# Side-chain recognition between a minibinder and a metal-binding protein

The target is a metal-binding protein, and the chain shown may be one domain of it. Its site for the binder consists mostly of loops, where exposed backbone offers hydrogen bonds and glycines leave room for side chains to approach closely.

Target sequence: MNRYTYPLMLSATLMLGSATALAEMPEEATLYKHPQCGCCDEYASFLEEETGVDVTIVETVDLEPIKADAGVPHGLGACHTIEMGNYVIEGHVPLMALQKLFEERPDVDGVGLAGMPVGTPGMPGEQQAPYEVYTFTDGKGTPFMTL

Starting minibinder, 71 residues: NERFFELLEMYFYDAFSEEAEEQLRPFVEAEDLDGIIEFAKDYFRENDILYGSDLSLAVNLEQIFEQVFNQ

Predicted starting complex, target first:
């Protein structure tokens, strides 16, 4: 009976299919970076490996218009800016914060982590300070997650 | 020392005005990491610039400093 009494154990397969309500990552992202930024390429690889997103890299020497259009608060910016789904991802945002973002889908423009802290994706080394991730809208940020 | 300011722009994206960078320059020229950190902490507080904790700010400034002066 174990082999055939639970052919509805294909129902367990259907329950796996029903898990589509979990945090689904976007299929595509665009990463804007300065041509000389190597850590930005490492972050793009991290995104593809960990989320399955297809990252298109766009090199530009002037990120200011892109960050301004994205509503990135002054001080919160980093060496790259990412468009992913309906959100802007600013800087080396860790996976747990990305997962929370796409699980909760808050009504914000994006999330950001200031600078290039050691130990974040794309930045080798051990963590030296908490990673304080903020949501932002129209140049104003609100705490989102501390890692 | 212009490399310091190039990295500063990359790390903090337009957080420091040109005037603020000129005020910071003597600390950079003196290789005064503590002076750099204290200037930045005061500047961000007085201008209501969102960055995170003082520790996070200091760590990022130390990273820039090490890249410029400890190659």

All structures and effects on binding described here are computed, not measured.

The starting binder meets the target in two regions. Around the end of its first helix, Tyr11 lies against target Met116, and Tyr13 reaches target Glu64, Lys67 and Gly77. Further along the binder, a loop and the fourth helix face the target stretches from Ala114 to Val118 and from Gln128 to Tyr134. Each variant adds one mutation to the best design so far and is compared with it, and only a mutation that ranks higher is carried forward.

## The end of the first helix

Tyr13Gln ranks lower than the starting design. From the loop after the binder's first helix, the tyrosine rests against target Glu64, Lys67 and Gly77 and hydrogen-bonds to the Glu64 backbone. Glutamine can form hydrogen bonds but lacks the broad ring, which may explain the loss. The variant has no reliably predicted placement, so its contacts are unknown.

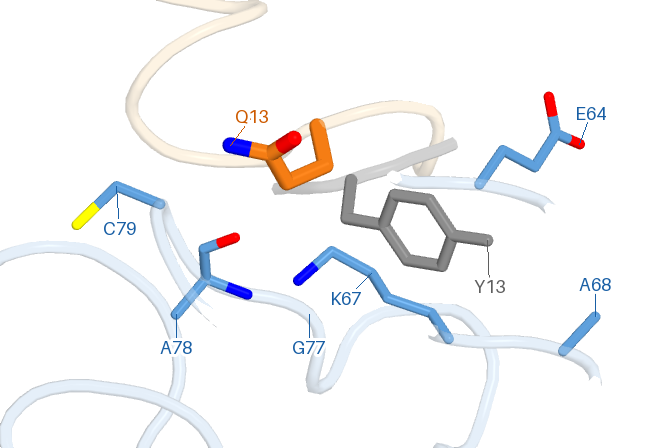
Tyr13Gln near target Glu64, Lys67 and Gly77, with the old side chain in gray, the new one in orange and target residues in blue. Only one of the repeated predictions is pictured each time, with dashes for its possible hydrogen bonds; the text follows the consensus of the predictions, so the two can differ.

Met10Phe, in the first helix itself, leaves the ranking about where it was. The methionine only grazes target Cys37, Ala78, Cys79 and Met116. The modelled complex is too uncertain to show what the bulkier, more rigid phenylalanine does there, and methionine stays.

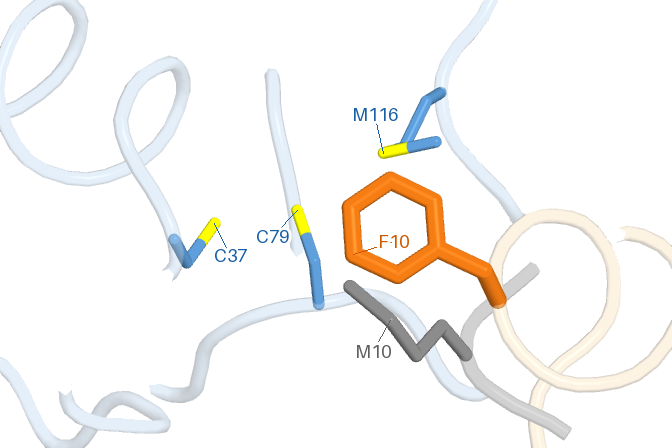
Met10Phe beside target Cys37, Cys79 and Met116.

## Around target Met116 and Glu64

Asn60Gln, in the binder's fourth helix, ranks far higher and is carried forward. Asparagine already hydrogen-bonds to the backbone of target Met116. Glutamine keeps that bond and also settles against the residue, suggesting that its extra methylene gives the amide a more suitable reach. The interface shifts elsewhere too: binder Tyr13 trades packing with target Glu64 for Leu63 and Ala78, the backbone of binder Asp14 bonds to target His74, and binder Gln63 loses its hydrogen bonds to the target backbone.

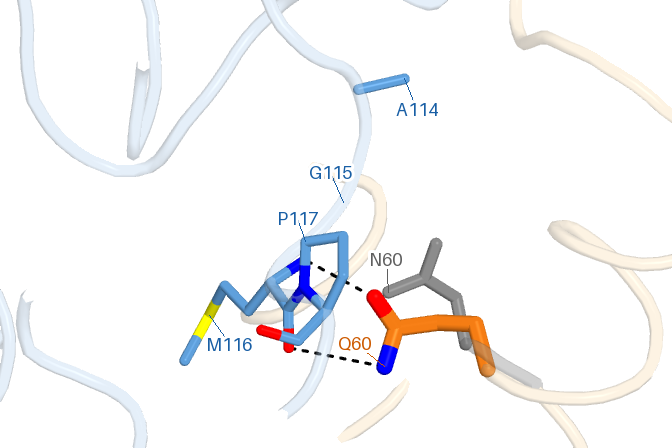
Asn60Gln alongside target Ala114, Gly115, Met116 and Pro117.

Met10Phe, now made in the design carrying Gln60, again ranks about the same. The ring makes firm contact with target Met116, where methionine only brushes Met116 and Cys79, and a backbone hydrogen bond appears between binder Leu50 and target Leu76. The added contact brings no predicted advantage, so the mutation is left behind.

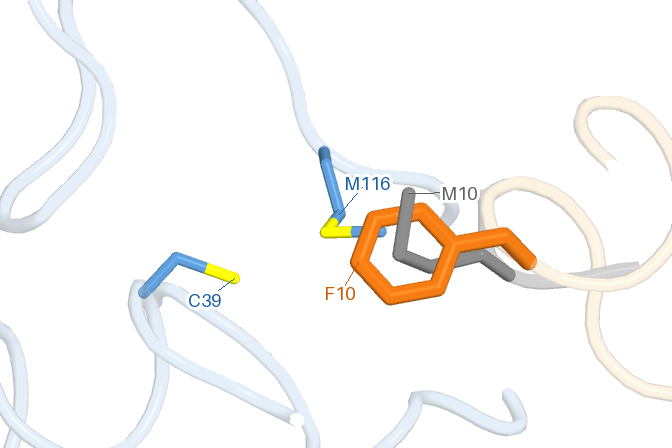
Met10Phe with target Cys39 and Met116.

With Asp14His, in the loop after the first helix, the ranking is essentially unchanged. Aspartate places a negative charge close to target Glu64, and histidine replaces that repulsion with a hydrogen bond. However, target His74 loses its bonds to the binder backbone at positions 14 and 15, along with its contact with binder Ile49. The gains and losses may cancel.

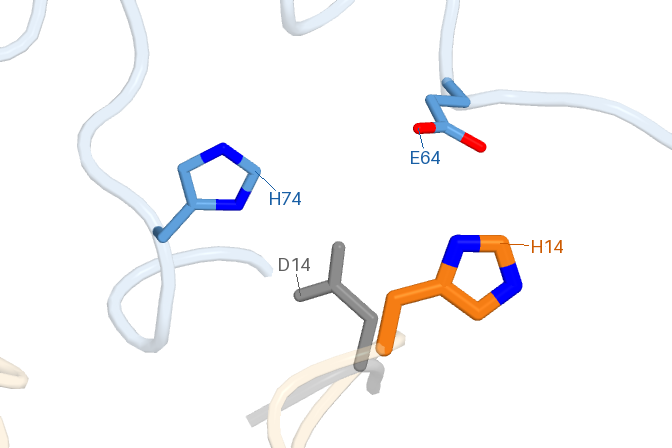
Asp14His with target Glu64 and His74.

## Along the fourth helix

Ser56Phe ranks level with the best design so far. Serine hydrogen-bonds to target Glu132 and the backbone of Pro130, whereas phenylalanine lies among target Leu113, Ala114, Pro117 and Ala129. Polar and nonpolar partners are both within reach of this position, and exchanging one set for the other appears to be an even trade.

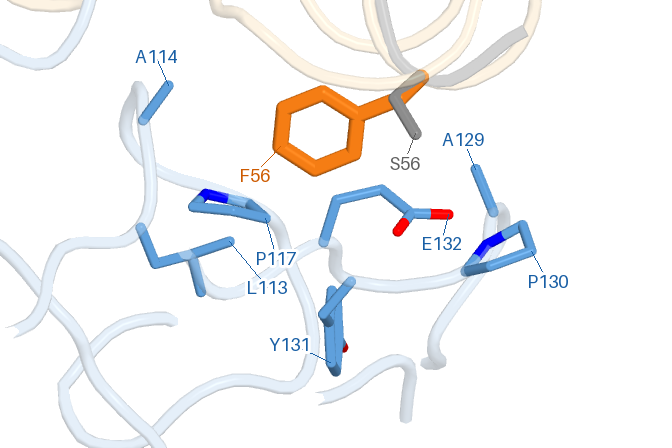
Ser56Phe among target Leu113, Ala114, Pro117, Ala129, Pro130 and Glu132.

Gln63Glu makes no clear difference to the ranking. In this design the binder's glutamine leans on target Val118 without hydrogen-bonding to it, and glutamate only skims Val118 and Met116. Neither the looser contact nor the new charge seems to matter much.

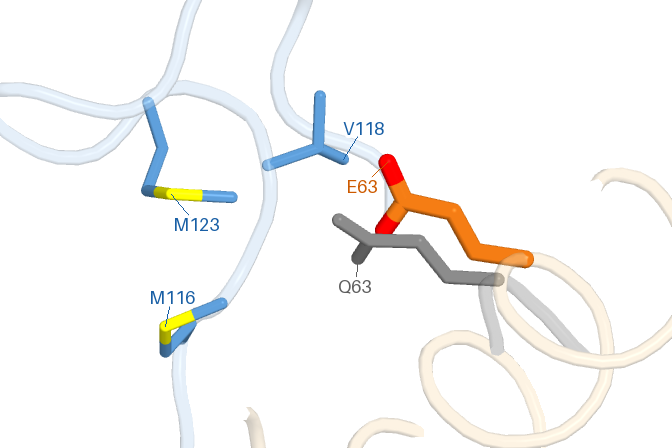
Gln63Glu near target Met116, Val118 and Met123.

The Gln60Ile variant ranks lower. Isoleucine touches target Gly115 but gives up glutamine's packing and hydrogen bond with Met116. A branched hydrocarbon has nothing to offer a polar backbone group, which is the likely cost.

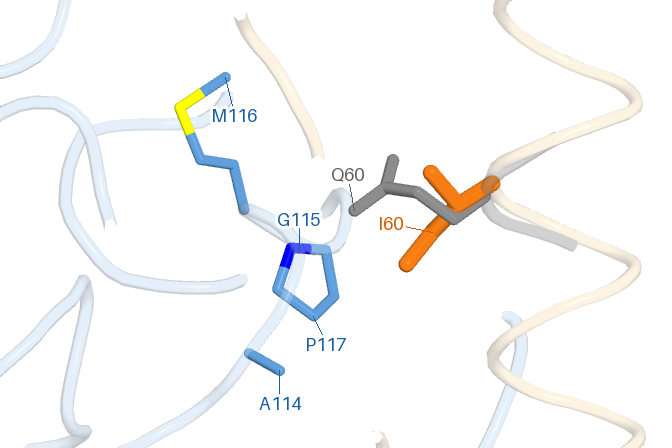
Gln60Ile beside the target segment from Ala114 to Pro117.

Gln63Ser ranks below the best design so far. The short serine loses the contact with target Val118 and finds no lasting replacement. Elsewhere, binder Leu50 leaves target Leu76, while binder Tyr11 and Ile49 gain contacts with target Met123 and Gly75, respectively. These mixed changes do not single out a cause.

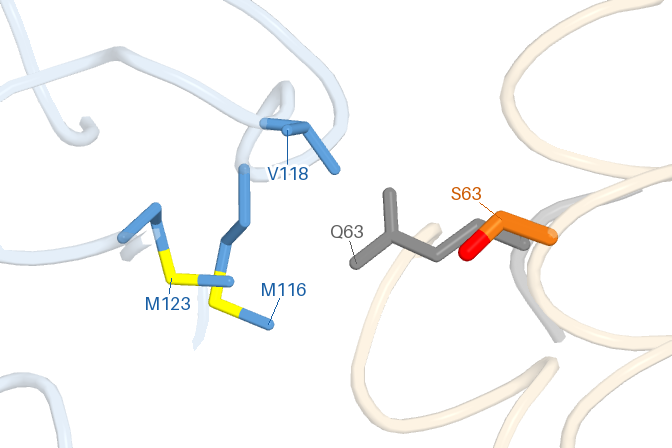
Gln63Ser with target Met116, Val118 and Met123.

## The target loops at His74 and from Ala114 to Val118

Ile49Leu, in the binder loop before the fourth helix, ranks higher and joins Gln60 in the best design so far. Isoleucine contacts target His74, while leucine extends to Gly75 as well. The two are the same size, so moving the branch away from the backbone probably improves the fit. Neighbouring contacts rearrange: binder Tyr51 gains target Pro73 and Gly75, as binder Leu50 lets go of target Pro73 and Leu76.

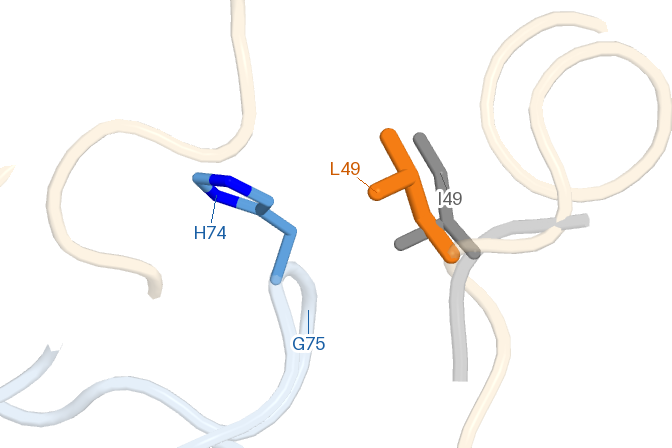
Ile49Leu next to target His74 and Gly75.

Gln63Met, made in this new design, ranks lower. Here the binder's glutamine both touches target Val118 and hydrogen-bonds to its backbone, and methionine keeps only the nonpolar contact. The bond is the visible loss, although this comparison does not establish it as the cause.

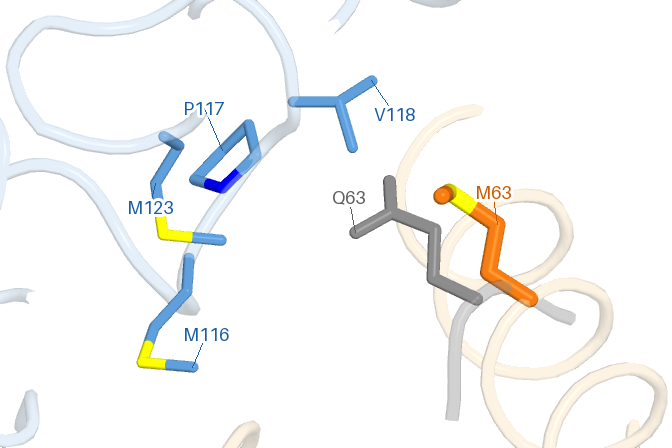
Gln63Met near target Met116, Pro117, Val118 and Met123.

Phe12Met, just past the binder's first helix, lowers the ranking. Phenylalanine lies against target Gly115, whereas methionine loses that contact and only just reaches Gly77. Glycine leaves the backbone exposed, and a flat ring probably covers that surface better than a flexible chain does.

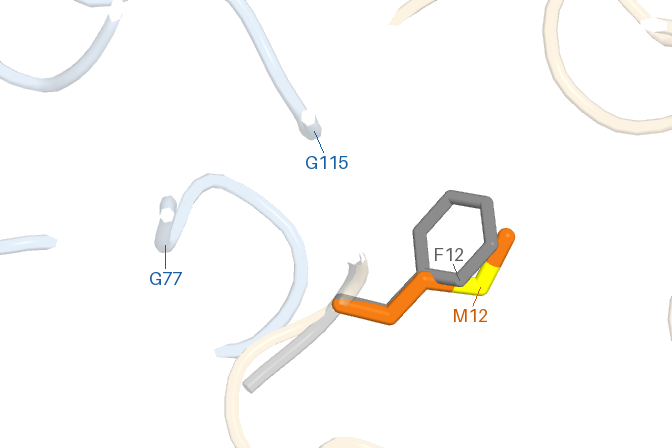
Phe12Met with target Gly77 and Gly115.

Phe12Tyr ranks higher and is kept alongside Leu49 and Gln60. Tyrosine preserves the contact with target Gly115 and adds Ala114. Nearby, backbone hydrogen bonds form between binder Met10 and target Cys79, and between binder Tyr11 and target Gly115. The new hydroxyl shows no hydrogen bond of its own to the target, so the benefit may come from closer seating of this whole binder segment.

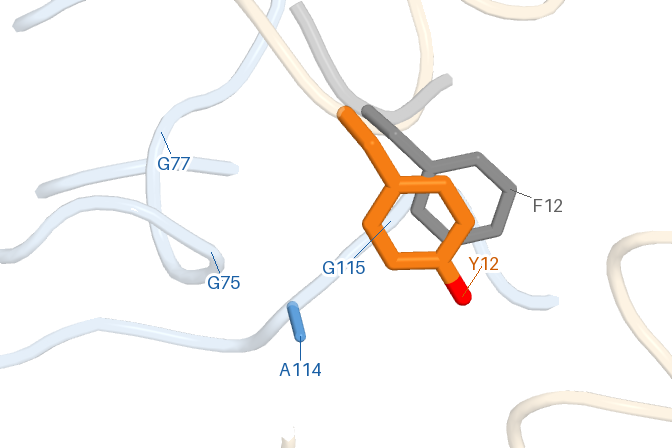
Phe12Tyr among target Gly75, Gly77, Ala114 and Gly115.

The ranking holds steady with Gln63Val. The binder's glutamine now hydrogen-bonds to the backbone of target Met116 and Val118, while valine makes only glancing contact with Val118. Binder Met10 gains contact with target Met116 and might compensate, or the lost bonds may simply contribute little.

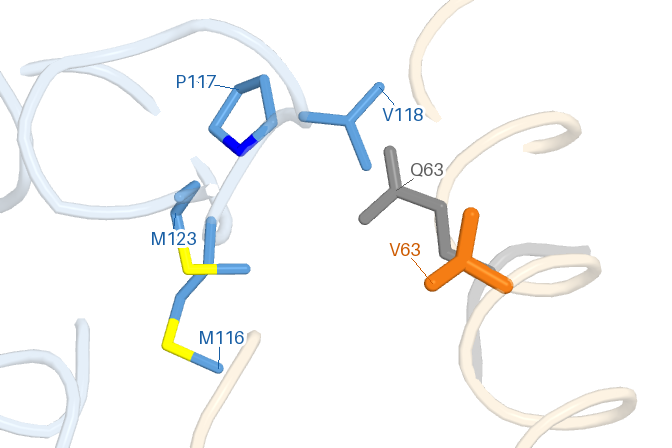
Gln63Val beside target Met116, Pro117, Val118 and Met123.

Gln60Leu ranks far lower. In the best design so far, the glutamine hydrogen-bonds to the backbone of target Ala114 and Met116 and fits against Gly115 and Pro117. Leucine retains only the Pro117 contact, and binder Tyr12 also loses its hold on target Ala114 and Gly115. Similar bulk appears to be no substitute for the amide.

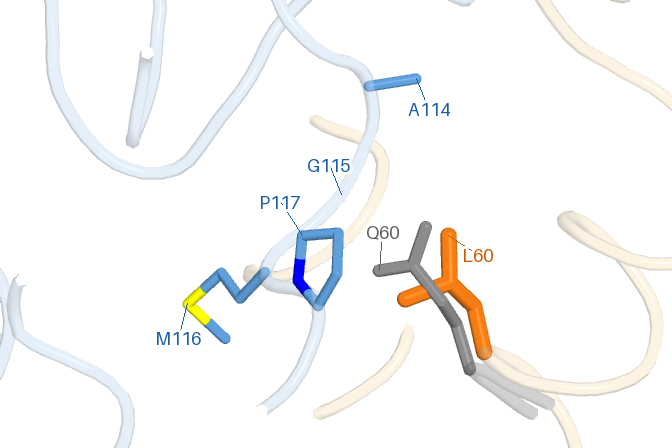
Gln60Leu with target Ala114, Gly115, Met116 and Pro117.

## The binder's loops and the adjoining helix

Tyr51Pro, in the loop before the fourth helix, ranks far below the best design so far. Tyrosine spans target Pro73, Gly75, Leu76, Tyr134 and Gly141, while proline scarcely reaches Ala114. Hydrogen bonds from the backbone of binder Gly52 to target Tyr134 and from binder Met10 to target Cys79 also disappear. Removal of the large ring and proline's restriction of the backbone may both contribute.

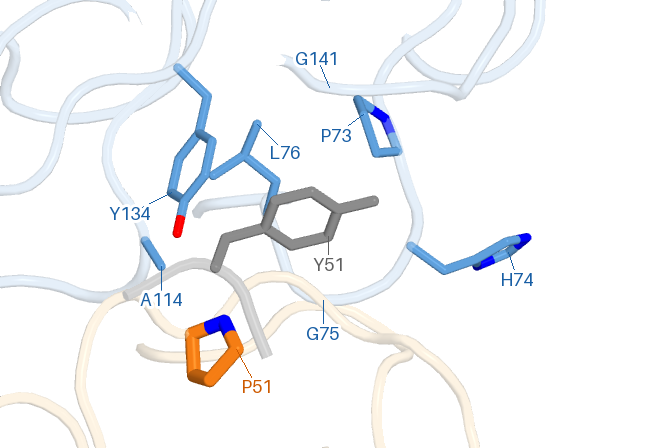
Tyr51Pro amid target Pro73, Gly75, Leu76, Ala114, Tyr134 and Gly141.

With Tyr12Val, the design ranks much lower. Valine makes no stable contact in place of the ring's packing against target Ala114 and Gly115. The backbone bonds of binder Met10 and Tyr11 that arrived with Tyr12 vanish too, supporting the inference that this tyrosine helps seat its neighbours.

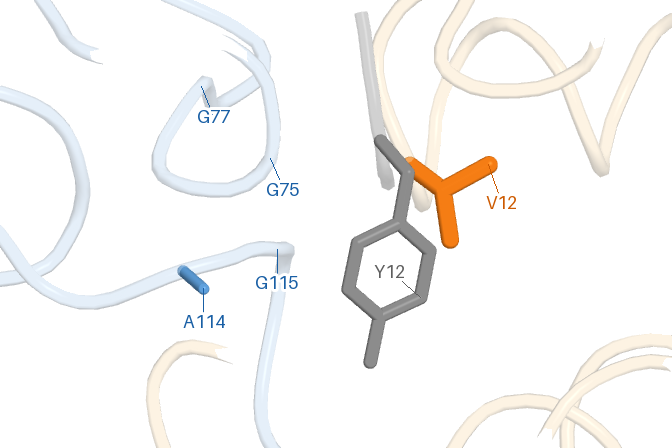
Tyr12Val near target Gly75, Gly77, Ala114 and Gly115.

Gln60Phe ranks far lower as well. The ring contacts target Gly115 and Met116 but cannot replace glutamine's hydrogen bonds, and binder Met10 and Tyr11 lose their backbone bonds to the target. As with isoleucine and leucine, nonpolar contact seems a poor exchange for a polar group matched to this loop.

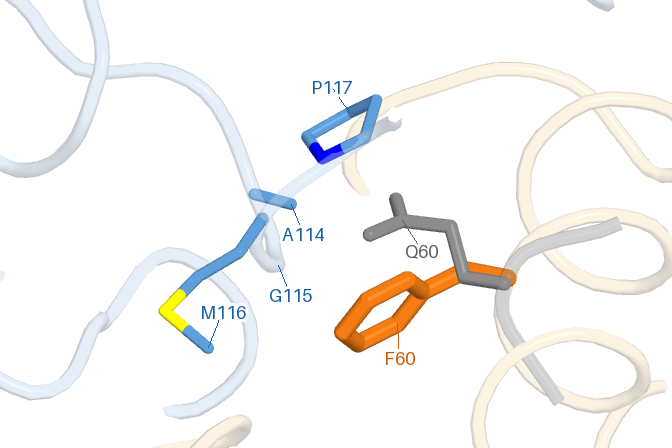
Gln60Phe alongside the target segment from Ala114 to Pro117.

Gln63Gly ranks about the same as the best design so far. Removing the binder side chain eliminates its hydrogen bonds to target Met116 and Val118 and its packing against Val118. That tolerance argues against lost contacts as the reason serine and methionine rank lower. Those variants come from earlier designs, and their results remain unexplained.

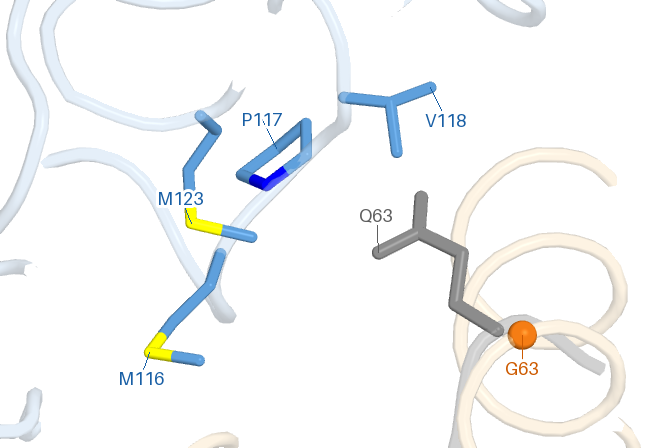
Gln63Gly near target Met116, Pro117, Val118 and Met123.

## The interface as a whole

The best design overall carries Phe12Tyr/Ile49Leu/Asn60Gln. It ranks far higher than the starting design, and its interface is predicted with confidence.

Final sequence: NERFFELLEMYYYDAFSEEAEEQLRPFVEAEDLDGIIEFAKDYFRENDLLYGSDLSLAVQLEQIFEQVFNQ

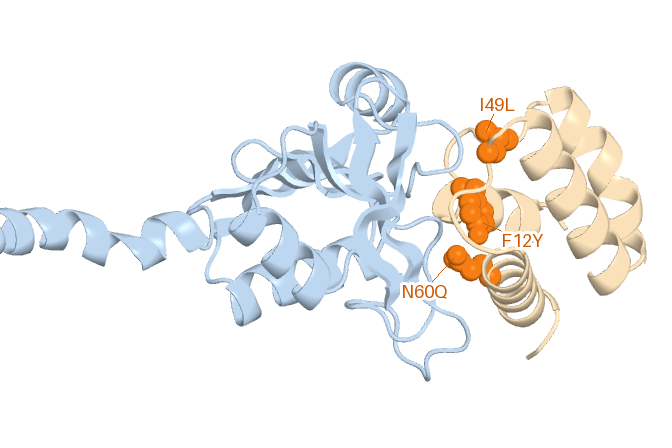
The final complex, with the target in pale blue, the binder in pale orange and the side chains of Phe12Tyr/Ile49Leu/Asn60Gln as orange spheres.

The predictions favor a binder that recognizes the exposed backbone of the target's loops. At binder position 60 they favor glutamine, whose amide reaches target Ala114 and Met116, over the shorter asparagine and every nonpolar residue tried. Aromatic rings carry much of the remaining interface: binder Tyr12 against target Ala114 and Gly115, binder Tyr51 between the target's Pro73 loop and Tyr134, and, on less certain structural evidence, binder Tyr13 beside target Glu64 and Lys67. At binder position 49, leucine is preferred to isoleucine against target His74 and Gly75.

Binder positions 10, 14 and 56 tolerate the replacements tried without gaining from them, and position 63 responds unevenly, with nothing tried outranking glutamine. For predicted binding, the changes to avoid are a nonpolar side chain at position 60, serine or methionine at 63, proline at 51, and loss of the aromatic ring at 12 or 13.